Q: What is the target?

A: It is a DUF892 family protein from Legionella, possibly a single domain of it, paired here with a 71-residue minibinder.

Q: The target sequence is MILNDDYFSKLSELYTLEVTVIEVLFIALRHIESDTLRSSIADMRAKHLGLRDEIAAFLTARDLPRMEPAELSLLLIHSEVIFASLFDAPLIFSIIADHEARLHTAYDHLKNCRKSSSFIRKIIIDGWINTRENREYIEAFLPKKIAGYS

The starting binder is FIKFPIPSNATLSELKKFYRMGKKLYKKQAKYAKRQIKKGKLSKKQIKEAKKFLKILADAIKEAKKAMKKA

Predicted complex (target, then binder):
Amino acid sequence: MILNDDYFSKLSELYTLEVTVIEVLFIALRHIESDTLRSSIADMRAKHLGLRDEIAAFLTARDLPRMEPAELSLLLIHSEVIFASLFDAPLIFSIIADHEARLHTAYDHLKNCRKSSSFIRKIIIDGWINTRENREYIEAFLPKKIAGYS
Amino acid sequence: FIKFPIPSNATLSELKKFYRMGKKLYKKQAKYAKRQIKKGKLSKKQIKEAKKFLKILADAIKEAKKAMKKA
Repeated sequence: MILNDDYFSKLSELYTLEVTVIEVLFIALRHIESDTLRSSIADMRAKHLGLRDEIAAFLTARDLPRMEPAELSLLLIHSEVIFASLFDAPLIFSIIADHEARLHTAYDHLKNCRKSSSFIRKIIIDGWINTRENREYIEAFLPKKIAGYS
Repeated sequence: FIKFPIPSNATLSELKKFYRMGKKLYKKQAKYAKRQIKKGKLSKKQIKEAKKFLKILADAIKEAKKAMKKA
């Protein structure tokens, strides 16, 4: 059976989205005052770094390309977080939650793909759990009425 | 403060994406800033900084469109 380019395209997208969340968390750490929250967010970033590296290693081992976010795309990501920092922490958390949710959806699509190998499947499940838990943690700090930014 | 340097080596595809996503982001941020100003919960400094940020983003979007014409 010829491997589906759609599966590998989704893996490349997953890599791009992990890099994106890592950057969001990096910038957000500079604007969060609570030492406890900063420690939690740093742990989240460290876990995303590990998942990114595992995905990269899988792609490299199969001679498959990975797509770094374009420099212009990173500027928009930085803009999103820096704008939020002009207001208050709930907006920053909303941005983090949105990015974790997007990444969770990408993991969920791959988790349901019948073509995943047992090794990459473990990475996909770990990422699926991580993004779900991160989103749930961050959403605990959101007031219910912050939807206006979305 | 944030700056949006458009790289000279940006591809047309990258510029188109930045333009599209930048306009979407600008609309969202402008709407949010307008609502926060209306609520009266922002200091004069916060209002000034938000407006300055939005202008910088708008200018970068214009520069990206200009760069698309050259590509």

Where do they meet?

A: On a largely hydrophobic, helical stretch of the target, running from Leu72, Leu75 and Leu76 past polar Ser79 and Glu80 to Ile82, Phe83, Leu86 and Phe87, with Tyr149 on a nearby loop. The binder covers it with two helices and its loops. All structures and binding changes here are computed, not measured. Each trial is compared with the reference, the best design so far.

Q: What happens when the binder takes Pro7 to Asp, Gln36 to Met and Leu54 to Glu?

A: The trial is predicted to be deleterious. Pro7, in the N-terminal loop, loses the target's Glu71 and Leu72, and position 54 on helix 2 loses its Phe83. Met36 keeps the contact with target Phe87. The new carboxylates probably suit these mostly nonpolar partners poorly.

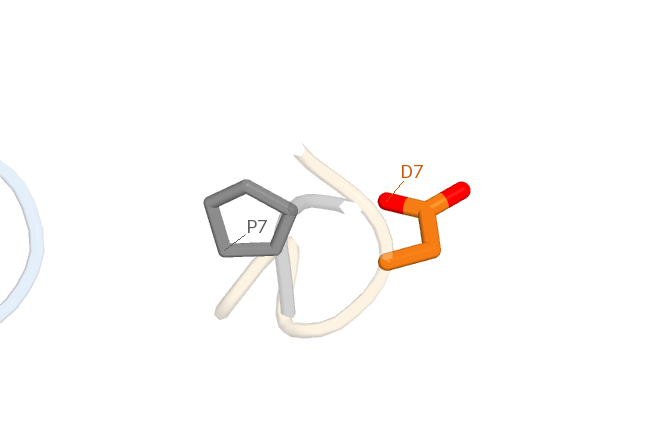
Pro7 to Asp, with the old binder laid onto the new pose and no target residue near enough to draw; close-ups show old side chains gray, new ones orange and target residues blue. Dashes in these pictures mark polar contacts in a single prediction; only those that persist from model to model count as bonds in the text.

Q: And Met21 to Tyr, Tyr32 to Phe, Arg35 to Val and Gln36 to Leu?

A: These helix 1 mutations are predicted to be strongly deleterious, leaving no reliable pose. In the reference, Tyr32 lies against the target's Phe83, Phe87, Leu91 and Tyr149. Losing its hydroxyl could matter, but so could any accompanying mutation.

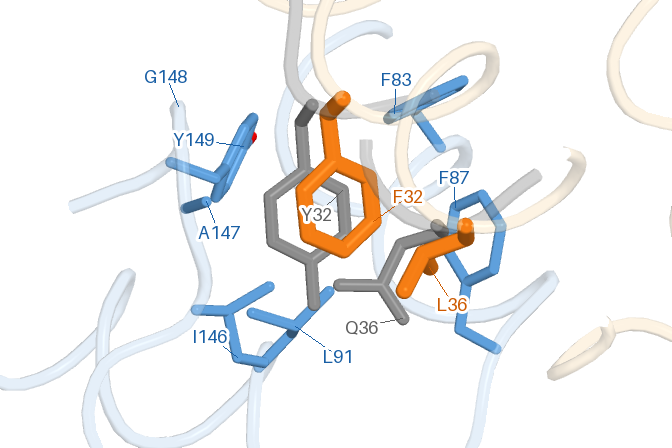
Tyr32 to Phe and Gln36 to Leu, with target residues including Phe83, Phe87, Leu91 and Tyr149.

Q: What about Phe1 to Leu, Glu14 to Val and Glu49 to Asn?

A: This set is predicted to be beneficial and becomes the reference. On helix 1, Val14 keeps the target's Ala70 and adds its Leu72, which binder Ile6 now also meets. Asn49 rests on target Leu86, which Glu49 only grazed. Position 1 has no consistent contact either way. The added packing may help, though no mutation is isolated.

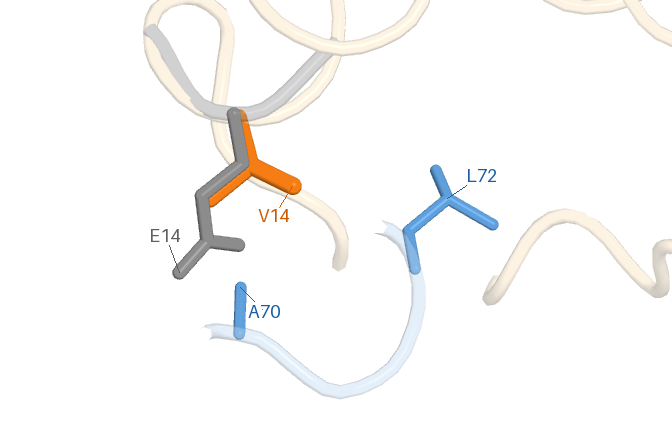
Glu14 to Val, with target Ala70 and Leu72.

Q: How do Ile2 to Leu, Pro5 to Lys, Gln29 to Met and Lys70 to Ala fare?

A: Together they are predicted to be deleterious. Leu2 and Met29 keep their predecessors' partners, and position 70 stays off the interface. Lys5 no longer brushes target Leu75, and binder Phe53 loses target Leu86. Yet binder Lys28 gains a salt bridge to target Glu80, so the contacts give no clear explanation.

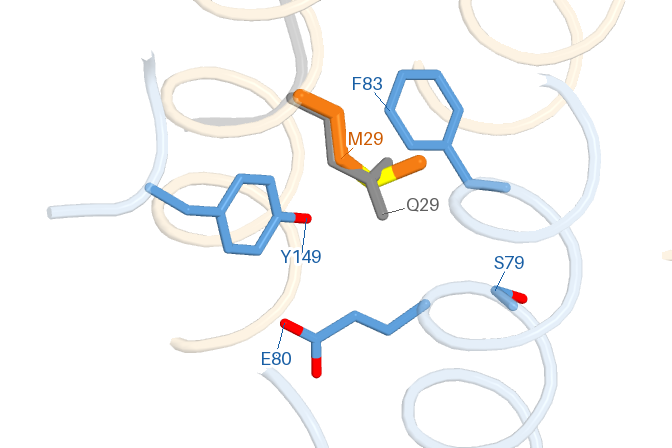
Gln29 to Met, with target Ser79, Glu80, Phe83 and Tyr149.

Q: What comes of Phe4 to Pro, Leu15 to Met and Phe53 to Tyr?

A: The predicted effect is deleterious. Phe4 covered the target's Leu75, Leu76 and Ser79, whereas proline hardly reaches Ser79. Met15, Ile6 and Pro7 all lose touch with target Leu72. On helix 2, Tyr53 hydrogen-bonds to target Ser79 but gives up Ile82. The new polar bonds apparently cannot repay the lost packing.

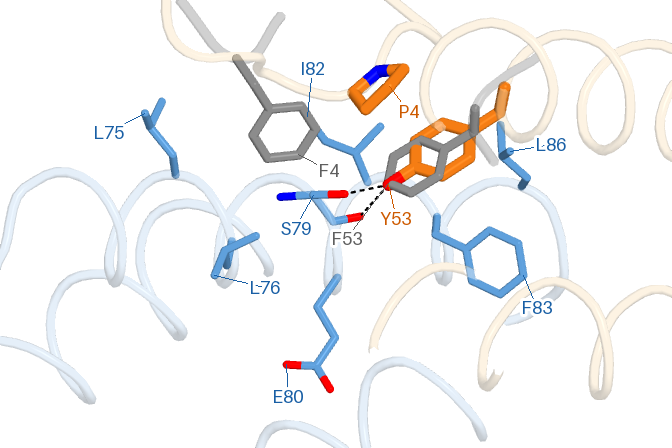
Phe53 to Tyr and Phe4 to Pro, with target residues including Leu75, Ser79, Ile82 and Phe83.

Q: And Lys28 to Tyr with Phe53 to Tyr?

A: The pair is predicted to be strongly deleterious, and no dependable pose emerges. Lys28 lay against the target's Tyr149, and Phe53 against its Ser79, Ile82, Phe83 and Leu86. Tyr53 still allowed a pose in the previous trial, which casts some suspicion on the rigid ring at 28.

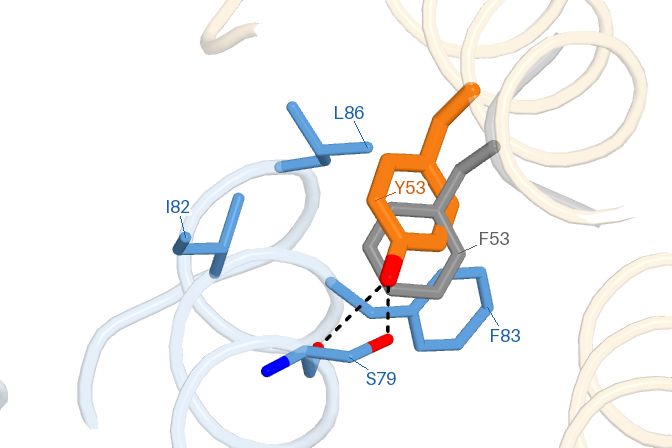
Phe53 to Tyr, with target Ser79, Ile82, Phe83 and Leu86.

Q: What follows from Phe4 to Tyr, Gln29 to Met, Ala50 to Val and Leu57 to Phe?

A: The combination is predicted to be beneficial, and it is carried forward as the reference. On helix 2, Val50 settles on the target's Leu86 and Phe87, and Phe57 on its Leu76 and Ser79, where the smaller residues made only glancing contact. Tyr4 gives up target Leu76 but hydrogen-bonds to Ser79. Met29 stays on target Phe83, and the salt bridge from binder Lys28 appears again. Fuller hydrophobic coverage plausibly outweighs the losses, which include binder Gln46's hydrogen bond to the backbone of target Leu86.

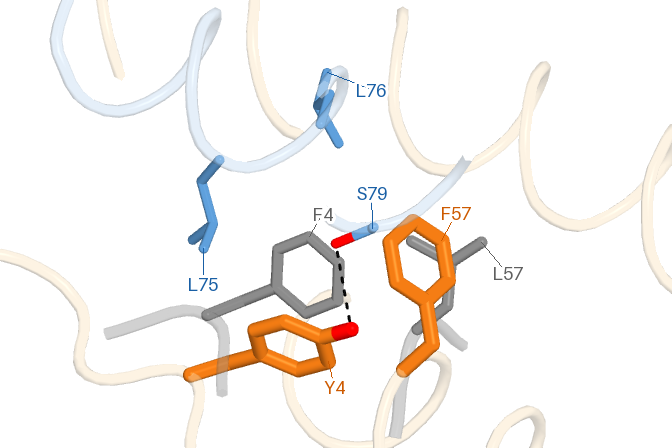
Phe4 to Tyr and Leu57 to Phe, with target Leu75, Leu76 and Ser79.

Q: What about Phe18 to Trp and Leu25 to Ser?

A: A large deleterious effect is predicted. On helix 1, Trp18 keeps the target's Leu72 and Leu76 but misses Leu75. Ser25 hydrogen-bonds to target Glu80, while the leucine's packing on Leu76 and the salt bridge from binder Lys28 both disappear. A small polar residue likely leaves this surface poorly covered, though the bulkier ring may contribute.

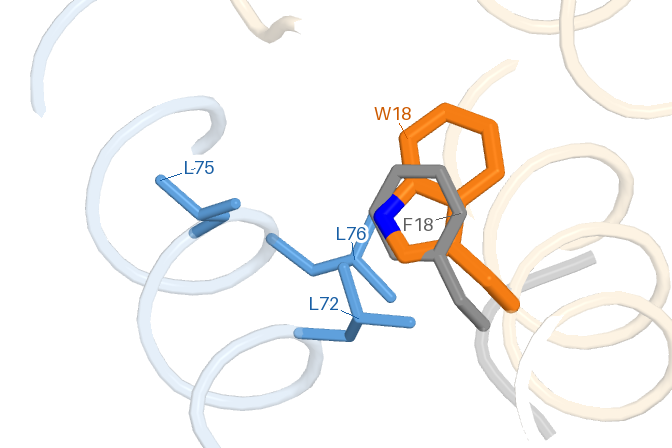
Phe18 to Trp, with target Leu72, Leu75 and Leu76.

Q: And Val14 to Glu with Phe53 to Leu?

A: These are predicted to be beneficial, giving a new reference. Position 14 regains its original glutamate, exchanging the target's Leu72 for Ala70, so valine was not essential there. Leu53 holds the target's Ile82, Phe83 and Leu86 while releasing Ser79, and binder Met21 now meets target Leu76. Leucine may fit more easily alongside the enlarged residues 50 and 57, but its effect is not isolated.

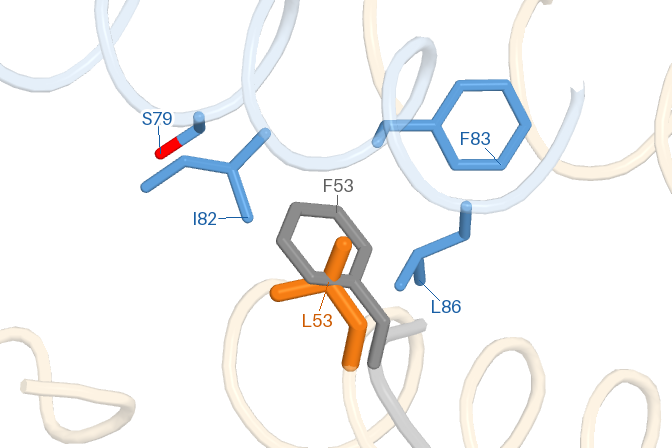
Phe53 to Leu, with target Ser79, Ile82, Phe83 and Leu86.

Q: How does the binder take Lys28 to Leu and Leu53 to Tyr?

A: The prediction is deleterious. Leu28 still touches the target's Tyr149 but cannot form the salt bridge with its Glu80, and binder Leu25 slips off target Leu76. Tyr53 keeps the leucine's partners and adds a hydrogen bond to the backbone of target Ser79. The lost charge pair is a plausible cause, although every trial containing Tyr53 has also fallen short.

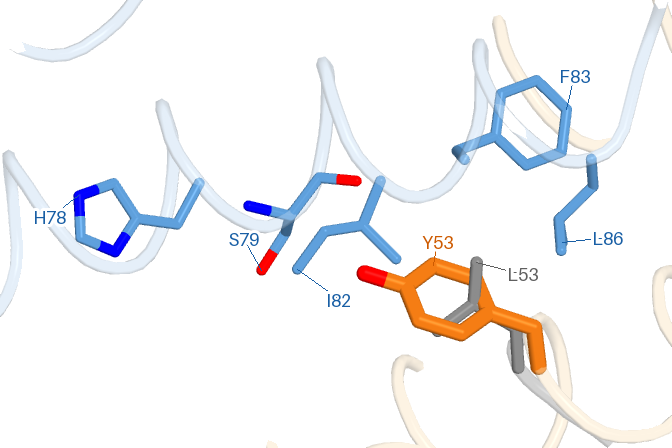
Leu53 to Tyr, with target His78, Ser79, Ile82, Phe83 and Leu86.

Q: What of Pro7 to Arg, Ala10 to Lys, Asn49 to Ile and Phe57 to Thr?

A: They are predicted to be severely deleterious, with no trustworthy pose. Pro7 and Ala10 sat by the target's Leu72, where long cationic side chains may be unwelcome. Threonine is also probably too short to replace Phe57 against target Leu76.

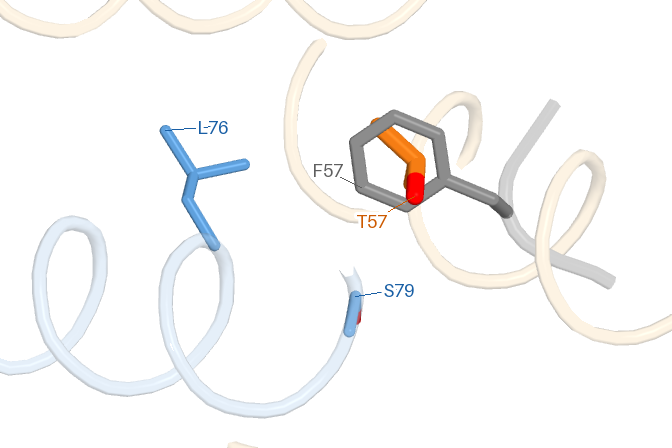
Phe57 to Thr, with target Leu76 and Ser79.

Q: And Lys17 to Arg, Leu25 to Arg, Met29 to Leu and Tyr32 to Arg?

A: This trial is predicted to be strongly deleterious, and the binder cannot be placed with confidence. Leu25 covered the target's Leu76, while Met29 and Tyr32 met its Phe83. Arginines at 25 and 32 would bring charge onto hydrophobic surface, a likely cost even with target Glu80 nearby.

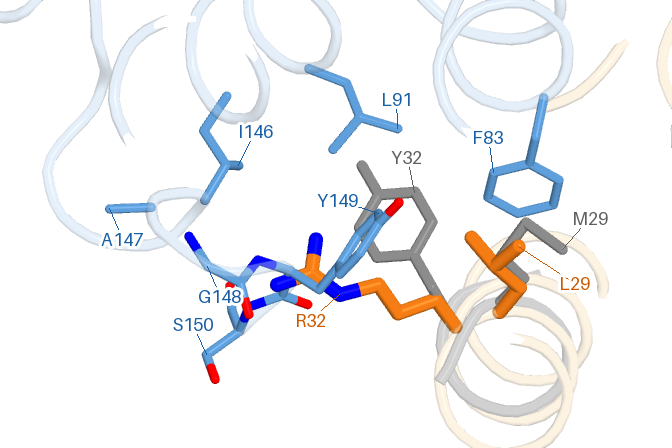
Tyr32 to Arg and Met29 to Leu, with the variant laid onto the earlier design's pose and target residues including Phe83, Leu91 and Tyr149.

Q: What happens with Tyr4 to His, Lys28 to Tyr, Leu42 to Asp and Leu53 to Lys?

A: The outcome is predicted to be highly deleterious, leaving the pose uncertain. Leu42, in the loop between the helices, rested on the target's Phe87, and Leu53 on its Ile82, Phe83 and Leu86. Both become charged, while Tyr28 removes the partner of target Glu80. Any of these could be responsible.

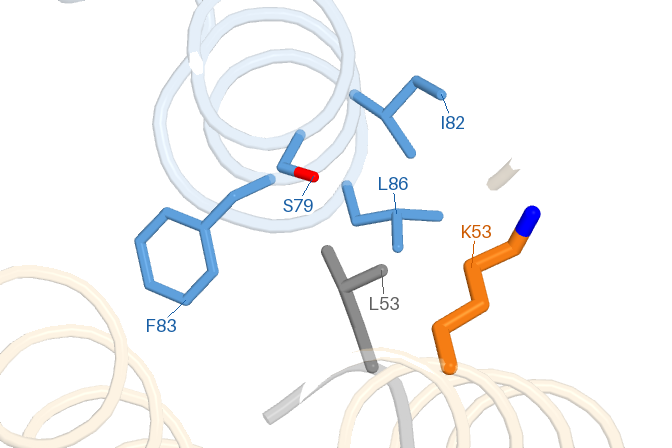
Leu53 to Lys, with target Ser79, Ile82, Phe83 and Leu86.

Q: And Tyr4 to Phe, Met21 to Trp, Gln36 to Leu and Val50 to Leu?

A: These too are predicted to be strongly deleterious, without a credible pose. Met21 already reached the target's Leu76, and Gln36 and Val50 its Phe87, so differently shaped replacements might crowd the interface. An aromatic at 21 and Leu36 also occurred together in an earlier trial that lost its pose, so their effects cannot be separated.

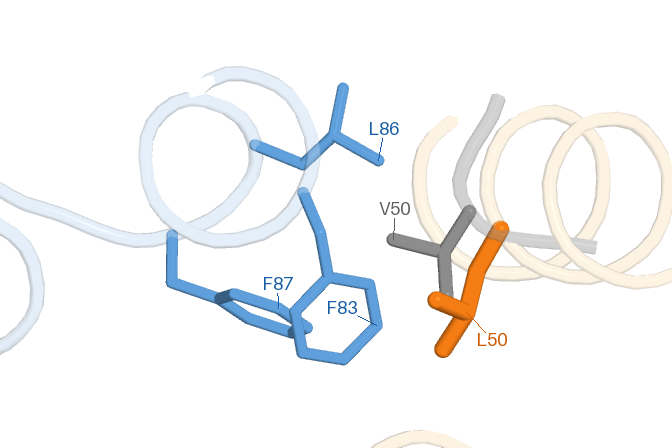
Val50 to Leu, with target Phe83, Leu86 and Phe87.

Q: How about Tyr4 to His, Ile6 to Met, Gln36 to Lys and Val50 to Ile?

A: The set is predicted to be neutral, so the reference stays. His4 keeps the target's Leu75 but loses Ser79, while Met6 packs against its Leu72. Lys36 and Ile50 retain their predecessors' contacts, including target Phe87, and binder Arg35 gains a hydrogen bond to the backbone of target Tyr149. Gains and losses seem to balance.

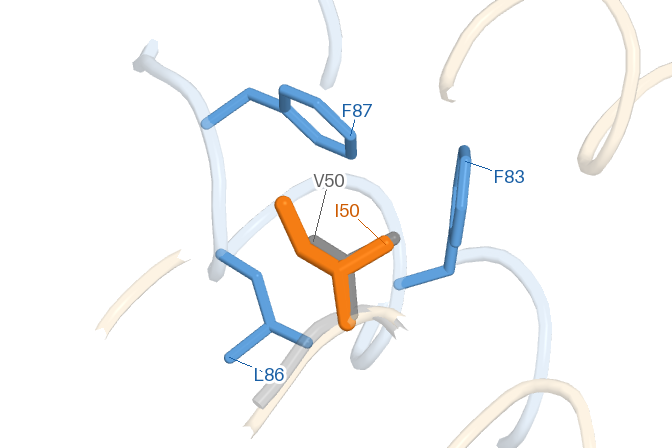
Val50 to Ile, with target Phe83, Leu86 and Phe87.

Q: And Ala10 to Tyr, Ala33 to Gly and Leu54 to Ile?

A: Their predicted effect is neutral, and they are not kept. Tyr10 makes fuller contact with the target's Leu72, whereas Gly33, lacking alanine's methyl group, only skims its Phe83. Ile54 meets that ring as leucine did. Elsewhere, binder Lys28 gains target Ser150 and binder Met21 loses target Leu76, so the changes may cancel.

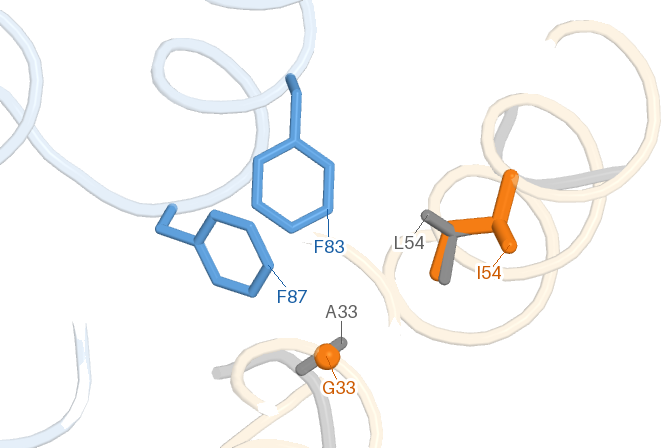
Ala33 to Gly and Leu54 to Ile, with target Phe83 and Phe87.

Q: What do Pro7 to Ala and Leu42 to Phe do?

A: They are predicted to be deleterious. Phe42 stays on the target's Phe87, but Ala7 loses its Glu71 and Leu72, as aspartate did. This suggests that proline's ring supplies useful packing, and perhaps stiffens the loop.

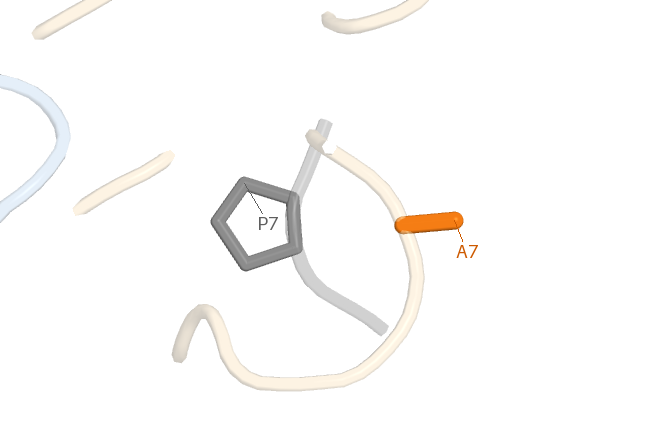
Pro7 to Ala, with the old binder laid onto the new pose and no target residue close enough to draw.

Q: And Glu14 to Leu, Leu25 to Tyr and Val50 to Ile?

A: The prediction is strongly deleterious. Leu14 adds the target's Leu72 and Ile50 keeps the valine's partners, but Tyr25 loses target Glu80. Binder Pro7 and Met21 also lose target Glu71 and Leu76, respectively. Since Ile50 appeared in a neutral trial and Val14 in a beneficial one, bulky Tyr25 is the likeliest cause, though unproven.

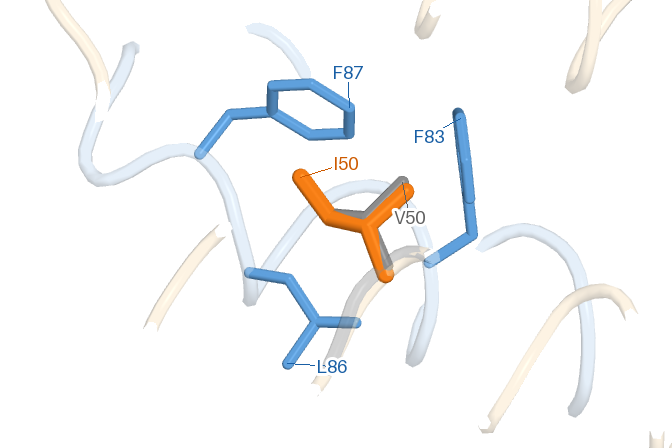
Val50 to Ile, with target Phe83, Leu86 and Phe87.

Q: Which design is best overall?

A: The reference formed by Val14 to Glu and Phe53 to Leu. It has a confidently modelled interface and is predicted to bind far better than the start. It carries Phe1 to Leu, Phe4 to Tyr, Gln29 to Met, Glu49 to Asn, Ala50 to Val, Phe53 to Leu and Leu57 to Phe.

Its sequence is LIKYPIPSNATLSELKKFYRMGKKLYKKMAKYAKRQIKKGKLSKKQIKNVKKLLKIFADAIKEAKKAMKKA

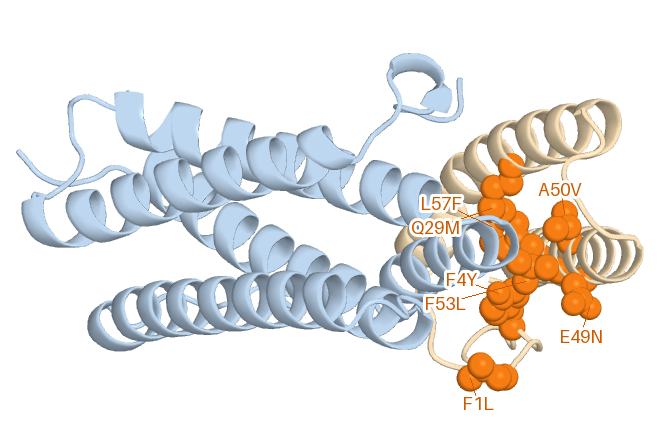
The whole final complex, with the target pale blue, the binder pale orange and side chains that differ from the start as orange spheres.

Q: What does this target want from a binder?

A: The predictions favor continuous, well-fitted hydrophobic cover. Around the target's Leu72, Leu75 and Leu76, that means a ring at binder position 4, proline at 7, phenylalanine at 18 and 57, and medium aliphatic side chains at 21 and 25. Over the target's Ile82, Phe83, Leu86 and Phe87, it means Met29, Tyr32, Leu42, Leu53 and either valine or isoleucine at 50 and leucine or isoleucine at 54. The main polar feature is binder Lys28 pairing with target Glu80.

The predictions disfavor charges at hydrophobic contacts, replacing Pro7 or Lys28, larger rings at 18, 21 or 25, and trading packing for a hydrogen bond, as with Ser25. Because mutations come in groups, each of these preferences remains an inference.